# Designing a minibinder for an OmpR/PhoB-type domain

The target is a bacterial protein containing an OmpR/PhoB-type domain. Its site spans several helices and a proline-rich loop, with hydrophobic side chains bordered by polar and basic ones.

Target sequence: MKAPEGEGLIQLNQNGKKSIYYAPRKRMLSNGESRVRLSKQRSKLFSHLIAHPDEILSRTDVFRLLFPSTPLPENEYEAFKVLKLTTGIITQLRNKLKSVDPTLAESVKTIKGVGITYVPQAK

Starting minibinder, 92 residues: MSERERFTEESRRKLESLLKKLEGSGMEAGELRSIIAELKEVLEGIDEDLAEVVEDLADEASSKSRKLRRQVKSNLIIVIKYVLSRIERAMQ

Co-folded model of the target and the binder:
Amino acid sequence: MKAPEGEGLIQLNQNGKKSIYYAPRKRMLSNGESRVRLSKQRSKLFSHLIAHPDEILSRTDVFRLLFPSTPLPENEYEAFKVLKLTTGIITQLRNKLKSVDPTLAESVKTIKGVGITYVPQAK
Amino acid sequence: MSERERFTEESRRKLESLLKKLEGSGMEAGELRSIIAELKEVLEGIDEDLAEVVEDLADEASSKSRKLRRQVKSNLIIVIKYVLSRIERAMQ
């Protein structure tokens, strides 16, 4: 049996008792009992992470992903300040994921001093 | 003065006013949400992606945690100063 058009629905984790689904076009996460809608920015980041598991995104990578038309300042000090905006976005994404499933939140890992990555839950 | 220049000047003045409010001690939830709403409207004419990140801060602006509200204030100041700097460069 085919999934009903996998292009709009992604299954994230499955471990016998629960399945977690993500609908990127609707910006919706669900575990069958709880549903949350992600903001445009949070959904954009999460969609990239799940499509590229184990890829490490620096703060600059996150900024350029989310703000493709917003130039970073050439001054390094000013650029560093602007890059702090990504910290809040990442934190709030984790909070939304946690409201669906704590183990899903743990899949978005911080590599201190380097960036973030998505490590899918095993099995 | 062209229509674009007039819009830019109005936006600059609004941003400076919002920055002054924030730097004057705007950490209360109601005040932060009001500033977010005004800033979002200004940014919609300048940078939609920044407008969206500002809109997302509204949830944290309503937090009972003073620490989270302080972080919202800090992020709003970063956005405003960045946009003011960008306007200044465009006016050269």
């Amino acid at each position: 049996m085919k999934a009903p058009e996998g292009e709009g629905l992604i299954q994230l984790n499955q471990n016998g008792k629960k399945s977690i689904y993500y609908a990127p076009r609707k910006r919706m996460l669900s575990n069958g009992e709880s549903r949350v809608r992600l903001s445009k920015q949070r959904s954009k980041l999460f969609s990239h992470l799940i499509a590229h598991p184990d890829e490490i995104l620096s703060r600059t990578d996150v900024f350029r992903l989310l703000f493709p038309s917003t130039p970073l300042p050439e001054n390094e000090y000013e650029a560093f300040k602007v890059l702090k905006l990504t910290t809040g976005i990442i934190t709030q994404l984790r909070n939304k994921l946690k409201s669906v499933d704590p183990t899903l939140a743990e899949s978005v890992k911080t590599i201190k001093g380097v960036g973030i990555t998505y490590v899918p839950q095993a099995k | 003065m062209s229509e674009r220049e007039r819009f830019t000047e109005e936006s600059r003045r609004k941003l400076e006013s919002l920055l002054k409010k924030l730097e004057g001690s705007g950490m209360e939830a109601g005040e932060l949400r009001s500033i977010i709403a005004e800033l979002k409207e200004v940014l919609e004419g300048i940078d939609e992606d920044l407008a969206e990140v500002v809109e997302d801060l509204a949830d944290e602006a309503s937090s009972k945690s003073r620490k989270l509200r302080r972080q919202v204030k800090s992020n709003l100041i970063i956005v405003i100063k960045y946009v003011l700097s960008r306007i200044e460069r465009a006016m050269q």

At the start, the binder's third helix lies against target Phe67 and points acidic side chains toward target Ser39, Lys40 and Arg42. Its fourth helix covers target Leu85 and reaches the loop around Pro71.

All structures and outcomes here come from computation, not from measurement. Each mutant is built from and compared with the parent sequence, the best design so far. Substitutions always belong to the binder.

## 1. Asp56Glu

Problem: Is predicted binding increased, decreased or unchanged by Asp56Glu?

Solution: Decreased. Asp56, in helix 3, hydrogen-bonds to target Ser39. Glutamate keeps that bond, reaches the target's Gln41 backbone and forms a salt bridge with Arg42. These added contacts do not explain the loss. The parent sequence stays.

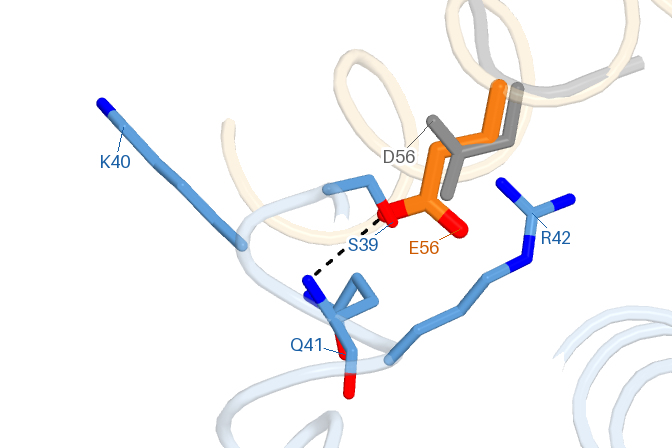
Asp56Glu beside target Ser39, Lys40, Gln41 and Arg42, with the old side chain gray, the new one orange and target residues blue. Dashes in these pictures mark polar contacts in a single prediction; a bond that most other predictions lack is treated as absent in the text.

## 2. Asp49Asn + Leu50Ile

Problem: Would Asp49Asn + Leu50Ile be expected to raise or lower binding?

Solution: Lower it, most likely by a lot. In the parent sequence, both helix 3 residues rest against target Phe67, and Leu50 also meets target Thr70. The mutant cannot be placed reliably on the target. Either the lost charge or isoleucine's branching near the backbone could be responsible.

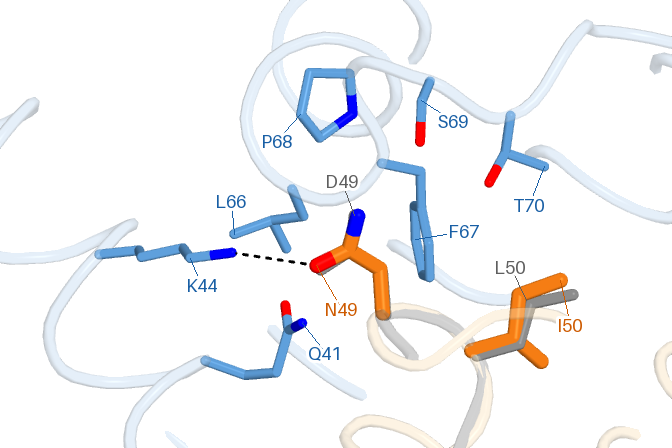
Asp49Asn + Leu50Ile near target Lys44, Phe67 and Thr70.

## 3. Asp59Glu + Ser85Ala

Problem: What is the verdict on Asp59Glu + Ser85Ala: tighter, looser or the same binding?

Solution: Tighter, as modelled. Asp59, in helix 3, has no lasting contact, whereas the longer glutamate forms salt bridges with target Arg42 and Lys96. Position 85, in helix 4, has no consistent partner before or after. Extra reach is a plausible explanation, though neither substitution is tested alone. Both enter the parent sequence.

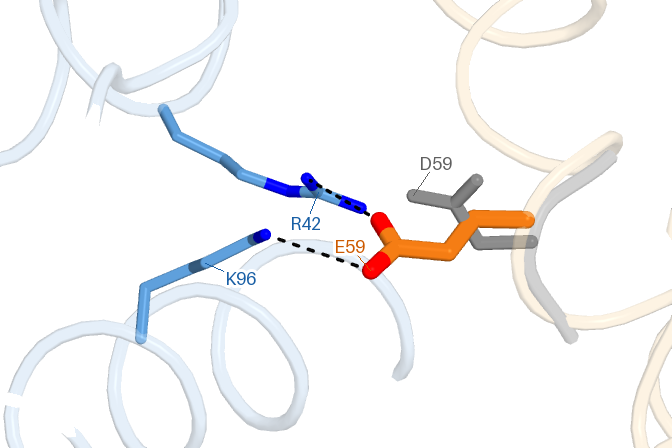
Asp59Glu with target Arg42 and Lys96.

## 4. Leu50Asn + Glu59Lys + Glu60Tyr

Problem: Does predicted binding survive Leu50Asn + Glu59Lys + Glu60Tyr intact?

Solution: No, it weakens sharply, and no dependable complex emerges. In the parent sequence, both glutamates pair with target Arg42, while Leu50 covers target Phe67. Removing the acids, adding a positive charge near basic residues and making a hydrophobic contact polar could each hurt.

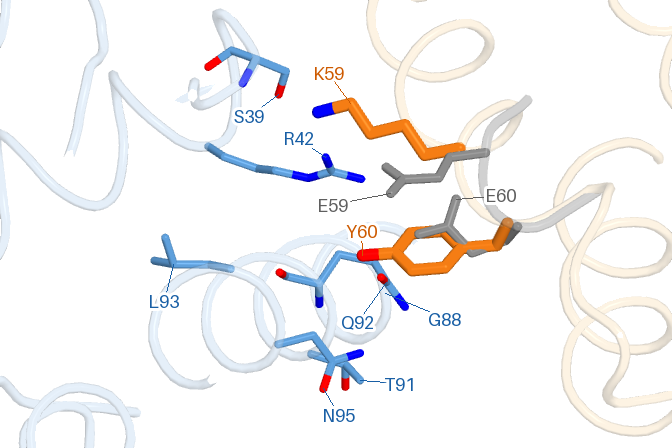
Glu59Lys + Glu60Tyr, overlaid on the parent sequence's pose, near target Arg42, Gln92 and Asn95.

## 5. Leu50Ile + Glu52Met + Arg86Asn

Problem: Where does Leu50Ile + Glu52Met + Arg86Asn belong: stronger binder, weaker binder or no change?

Solution: A much weaker predicted binder. Besides reshaping the side chain against target Phe67, it removes Glu52's charge, which pairs with target Lys40. Arg86, in helix 4, only grazes target Thr70 and Pro71 beforehand. The mutant's placement is uncertain, so its contacts cannot identify a cause.

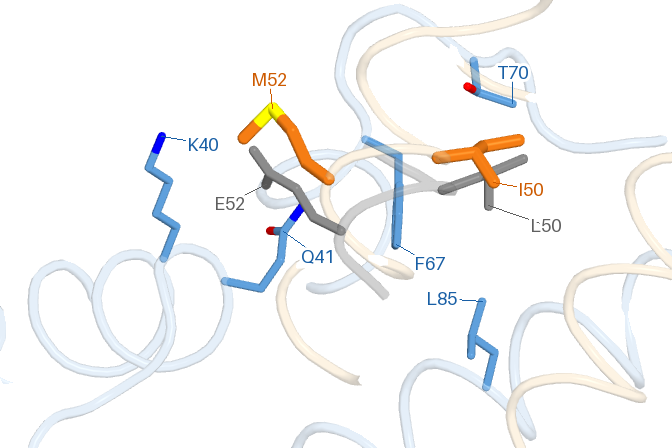
Leu50Ile + Glu52Met near target Lys40, Gln41, Phe67 and Thr70.

## 6. Asp56Glu + Ile78Thr

Problem: Might Asp56Glu + Ile78Thr be expected to bind more poorly?

Solution: Yes, far poorer binding is expected. Glu56 retains the hydrogen bond to target Ser39, and position 78, in helix 4, still touches target Leu85, but Glu59 loses its salt bridge to target Arg42. Asp56Glu is already unfavorable alone, and a smaller, more polar threonine against leucine may add to the cost.

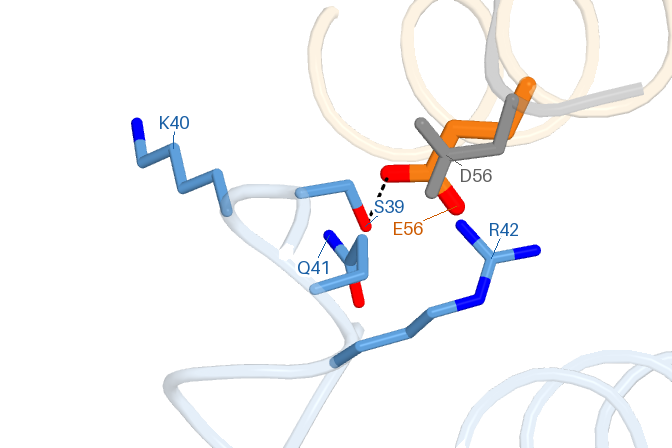
Asp56Glu beside target Ser39, Gln41 and Arg42.

## 7. Asn75Gln + Tyr82Leu

Problem: Does Asn75Gln + Tyr82Leu leave computed binding increased, decreased or unchanged?

Solution: Decreased. In helix 4, Gln75 keeps asparagine's contact with target Leu85. Leu82 still meets target Thr70, Pro73 and Val82, but cannot make tyrosine's hydrogen bond to the Pro71 backbone, which may matter. Elsewhere, Glu60 loses its salt bridge to target Arg42, while Asp49 gains one to target Lys44.

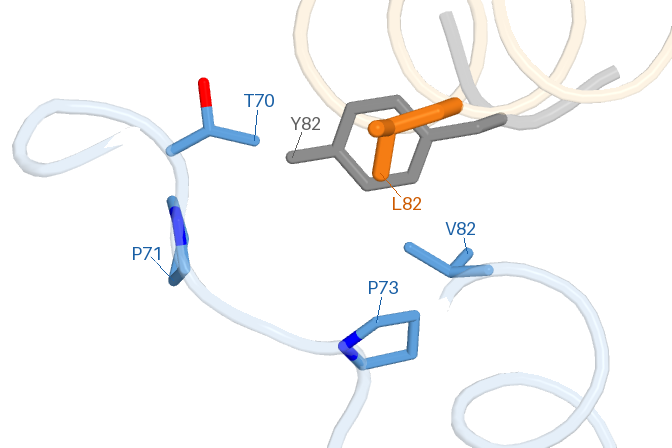
Tyr82Leu among target Thr70, Pro71, Pro73 and Val82.

## 8. Asp49Val

Problem: Relative to the parent sequence, should Asp49Val raise or lower binding?

Solution: Lower it greatly, according to the prediction. Both side chains lie against target Phe67, so the contacts offer no explanation. Since this substitution stands alone, it shows that a hydrophobic neighbor does not always call for a hydrophobic residue. Aspartate's charge may be useful with target Lys44 nearby.

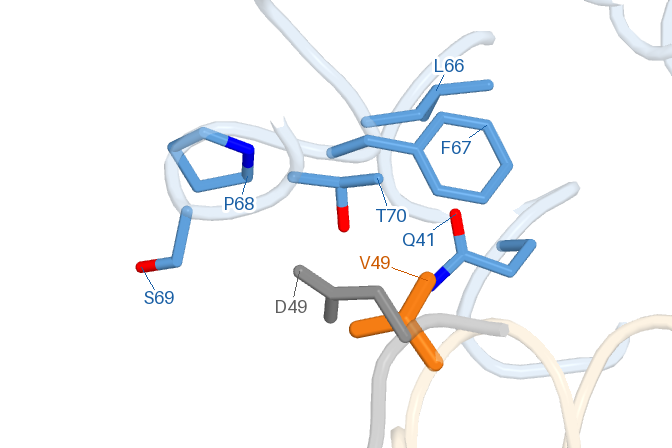
Asp49Val beside target Phe67, Pro68 and Ser69.

## 9. Ile78Phe + Val79Met

Problem: Is binding tighter, looser or the same with Ile78Phe + Val79Met?

Solution: Predicted to be far looser. Ile78 and Val79 form a compact hydrophobic surface on helix 4 against target Leu85. Larger side chains may crowd it, although the mutant yields no trustworthy bound structure in which to check.

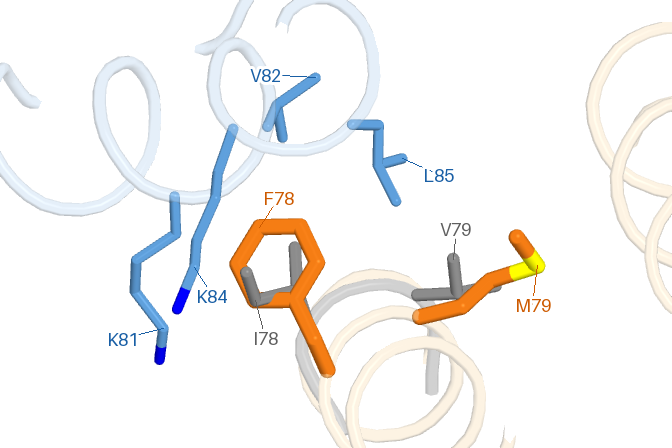
Ile78Phe + Val79Met near target Lys81, Val82, Lys84 and Leu85.

## 10. Val53Tyr

Problem: Does modelled binding survive Val53Tyr intact?

Solution: Yes, and it improves. Val53, in helix 3, touches target Gln41 and Phe67. Tyrosine keeps Phe67 and extends to target Leu85 and Ile89, suggesting that its ring fills hydrophobic space beyond valine's reach. Asp49 also gains contact with target Pro68 and a hydrogen bond to the Ser69 backbone. Tyr53 joins the parent sequence.

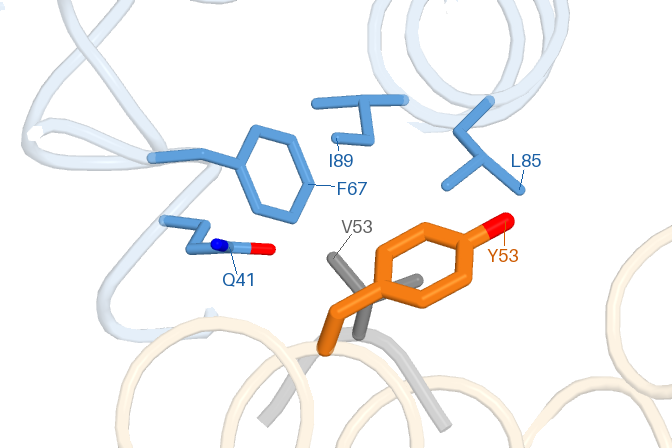
Val53Tyr among target Gln41, Phe67, Leu85 and Ile89.

## 11. Asp49Gln + Val79Lys

Problem: Which bin fits Asp49Gln + Val79Lys: stronger binder, weaker binder or no change?

Solution: Weaker binder, by a wide computed margin. No convincing arrangement on the target is found. Glutamine replaces the aspartate bonded to target Ser69, and lysine puts a charge where Val79 meets target Leu85. Either change could disrupt the fit.

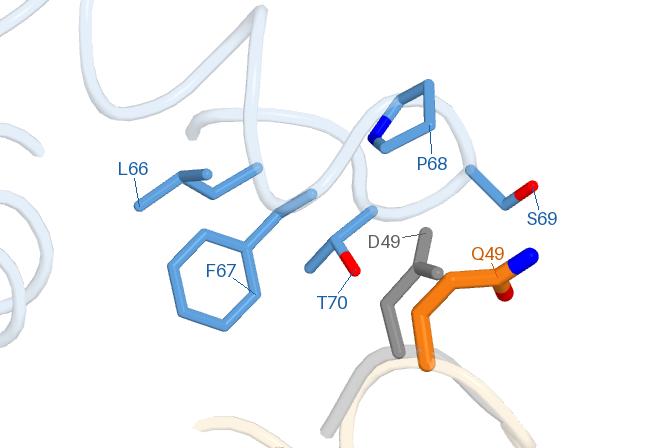
Asp49Gln, overlaid on the parent sequence's pose, near target Phe67, Pro68 and Ser69.

## 12. Glu52Asp + Glu60Asp

Problem: Might Glu52Asp + Glu60Asp be expected to bind more poorly?

Solution: No, predicted binding is similar. Position 52 trades packing against target Lys40 and Gln41 for a salt bridge with Lys40. Position 60 lets go of target Gln92 but stays paired with Arg42. Shorter acids seem adequate here, and with no clear gain the parent sequence keeps its glutamates.

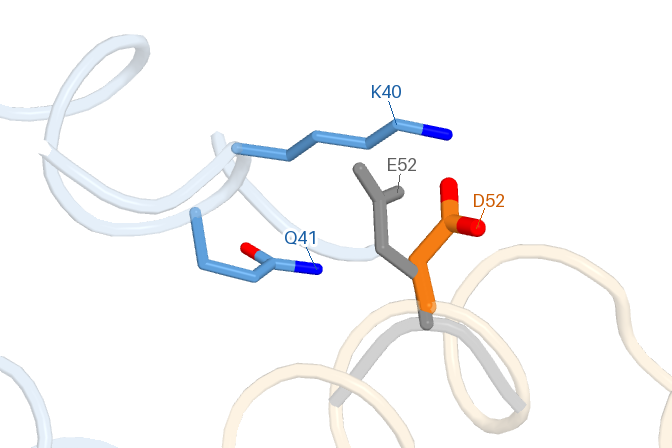
Glu52Asp beside target Lys40 and Gln41.

## 13. Leu50Val + Glu52Tyr + Glu59Leu

Problem: Is binding increased, decreased or unchanged after Leu50Val + Glu52Tyr + Glu59Leu?

Solution: Decreased, in the prediction. The shorter Val50 keeps target Phe67 but loses Thr70. Tyr52 meets target Lys40 and Gln41, as glutamate does. Leu59 touches target Ser39 and gives up the salt bridges to Arg42 and Lys96. Reduced packing and lost charge pairing may both contribute.

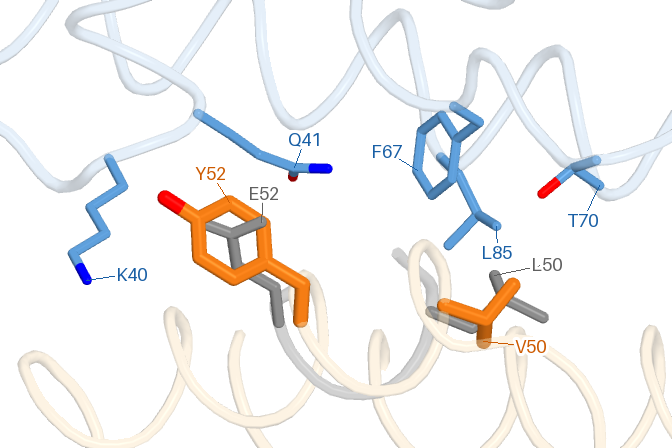
Leu50Val + Glu52Tyr near target Lys40, Gln41, Phe67 and Thr70.

## 14. Asp49Ile + Glu59Tyr

Problem: Would Asp49Ile + Glu59Tyr be expected to raise or lower binding?

Solution: Lower it, most likely steeply. Ile49 preserves contact with target Phe67 and Pro68 but loses the hydrogen bond to the Ser69 backbone. Tyr59 finds no stable partner in place of target Arg42 and Lys96. Bulk appears to be a poor replacement for these polar interactions.

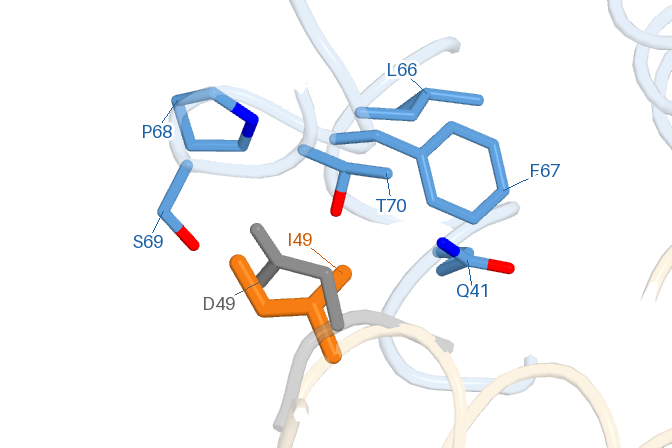
Asp49Ile beside target Phe67, Pro68 and Ser69.

## 15. Asp49Leu + Leu50Ala + Glu60Met

Problem: What is the verdict on Asp49Leu + Leu50Ala + Glu60Met: tighter, looser or the same?

Solution: Much looser, as computed. The mutant removes the aspartate bonded to target Ser69, trims the leucine against target Phe67 and neutralizes a partner of target Arg42. Its position on the target is too uncertain to describe new contacts.

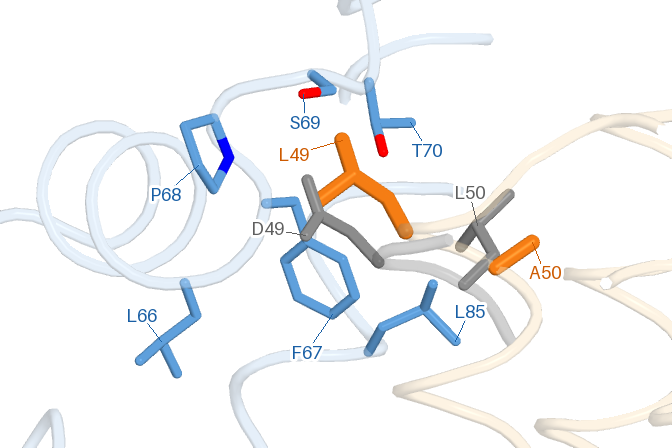
Asp49Leu + Leu50Ala, overlaid on the parent sequence's pose, near target Phe67, Ser69 and Thr70.

## 16. Leu50Ala + Glu60Lys

Problem: Does predicted binding come through Leu50Ala + Glu60Lys intact?

Solution: No, it weakens severely. Ala50 loses target Thr70 and only brushes Phe67. Lys60 hardly reaches target Gln92 and cannot pair with Arg42, which may repel it. New salt bridges from Asp49 and Glu52 to target Lys44 apparently fail to compensate.

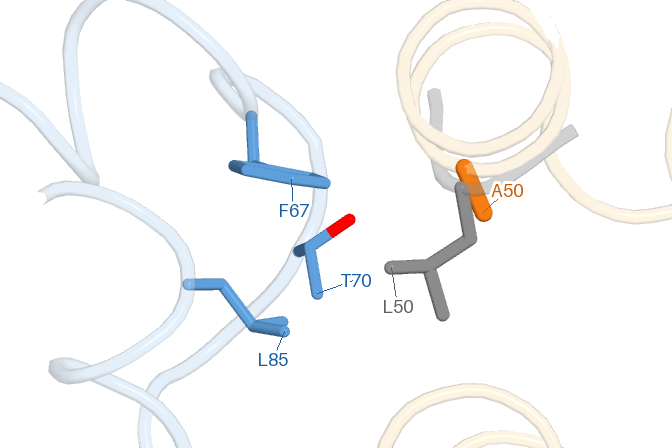
Leu50Ala near target Phe67, Thr70 and Leu85.

## 17. Leu50Met + Asn75Gln + Arg86Leu

Problem: Where does Leu50Met + Asn75Gln + Arg86Leu belong: stronger binder, weaker binder or no change?

Solution: A stronger predicted binder. Flexible, unbranched Met50 keeps target Phe67 and exchanges Thr70 for Phe63 and Leu85. Gln75 adds a hydrogen bond to the target's Lys84 backbone, and Leu86 settles against target Pro71, which arginine only skims. Tyr53 gains a hydrogen bond to target Gln92, while Glu59 loses its bridge to target Arg42. Fuller hydrophobic packing may help, but no substitution can be credited alone. All three are kept.

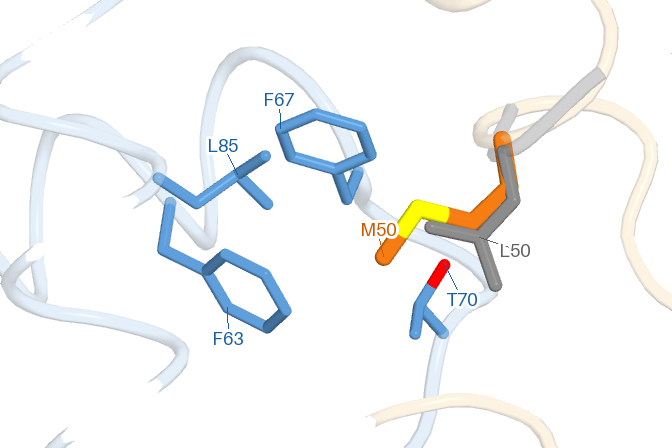
Leu50Met among target Phe63, Phe67, Thr70 and Leu85.

## What this target wants from a binder

The best design carries Leu50Met + Val53Tyr + Asp59Glu + Asn75Gln + Ser85Ala + Arg86Leu. Its interface is modelled with confidence, and its predicted binding is far better than the starting design's.

Final sequence: MSERERFTEESRRKLESLLKKLEGSGMEAGELRSIIAELKEVLEGIDEDMAEYVEDLAEEASSKSRKLRRQVKSQLIIVIKYVLALIERAMQ

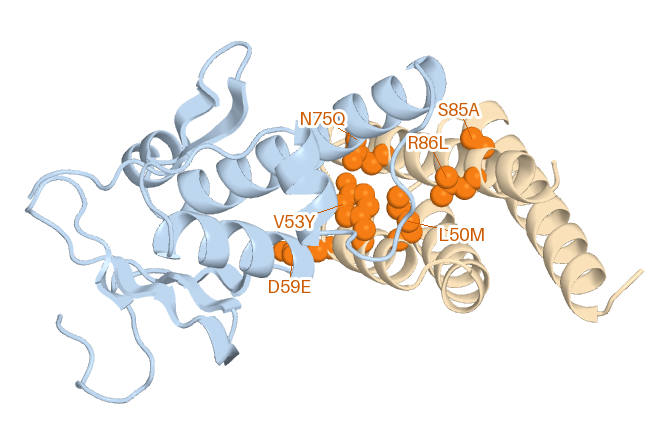
The final complex, with the target pale blue, the binder pale orange and side chains that differ from the start as orange spheres.

At the center, the predictions favor long or aromatic side chains on helix 3: Met50 and Tyr53 together cover target Phe63, Phe67, Leu85 and Ile89. Only the tyrosine's benefit is shown in isolation.

Around that center, they favor acids: Asp49 at target Ser69, Asp56 at target Ser39, Glu59 at target Lys96, and either acid at positions 52 and 60, facing target Lys40 and Arg42.

On helix 4, where the evidence comes from combined substitutions, they favor Gln75 and compact hydrophobic residues at 78 and 79 near target Leu85, with Tyr82 and Leu86 against the target's Pro71 loop.

The predictions argue against replacing Asp49 or lengthening Asp56. Combined substitutions also caution against small, polar or beta-branched residues at 50, loss of negative charge at 52, 59 or 60, bulkier or more polar residues at 78 and 79, and removal of Tyr82's hydrogen bond.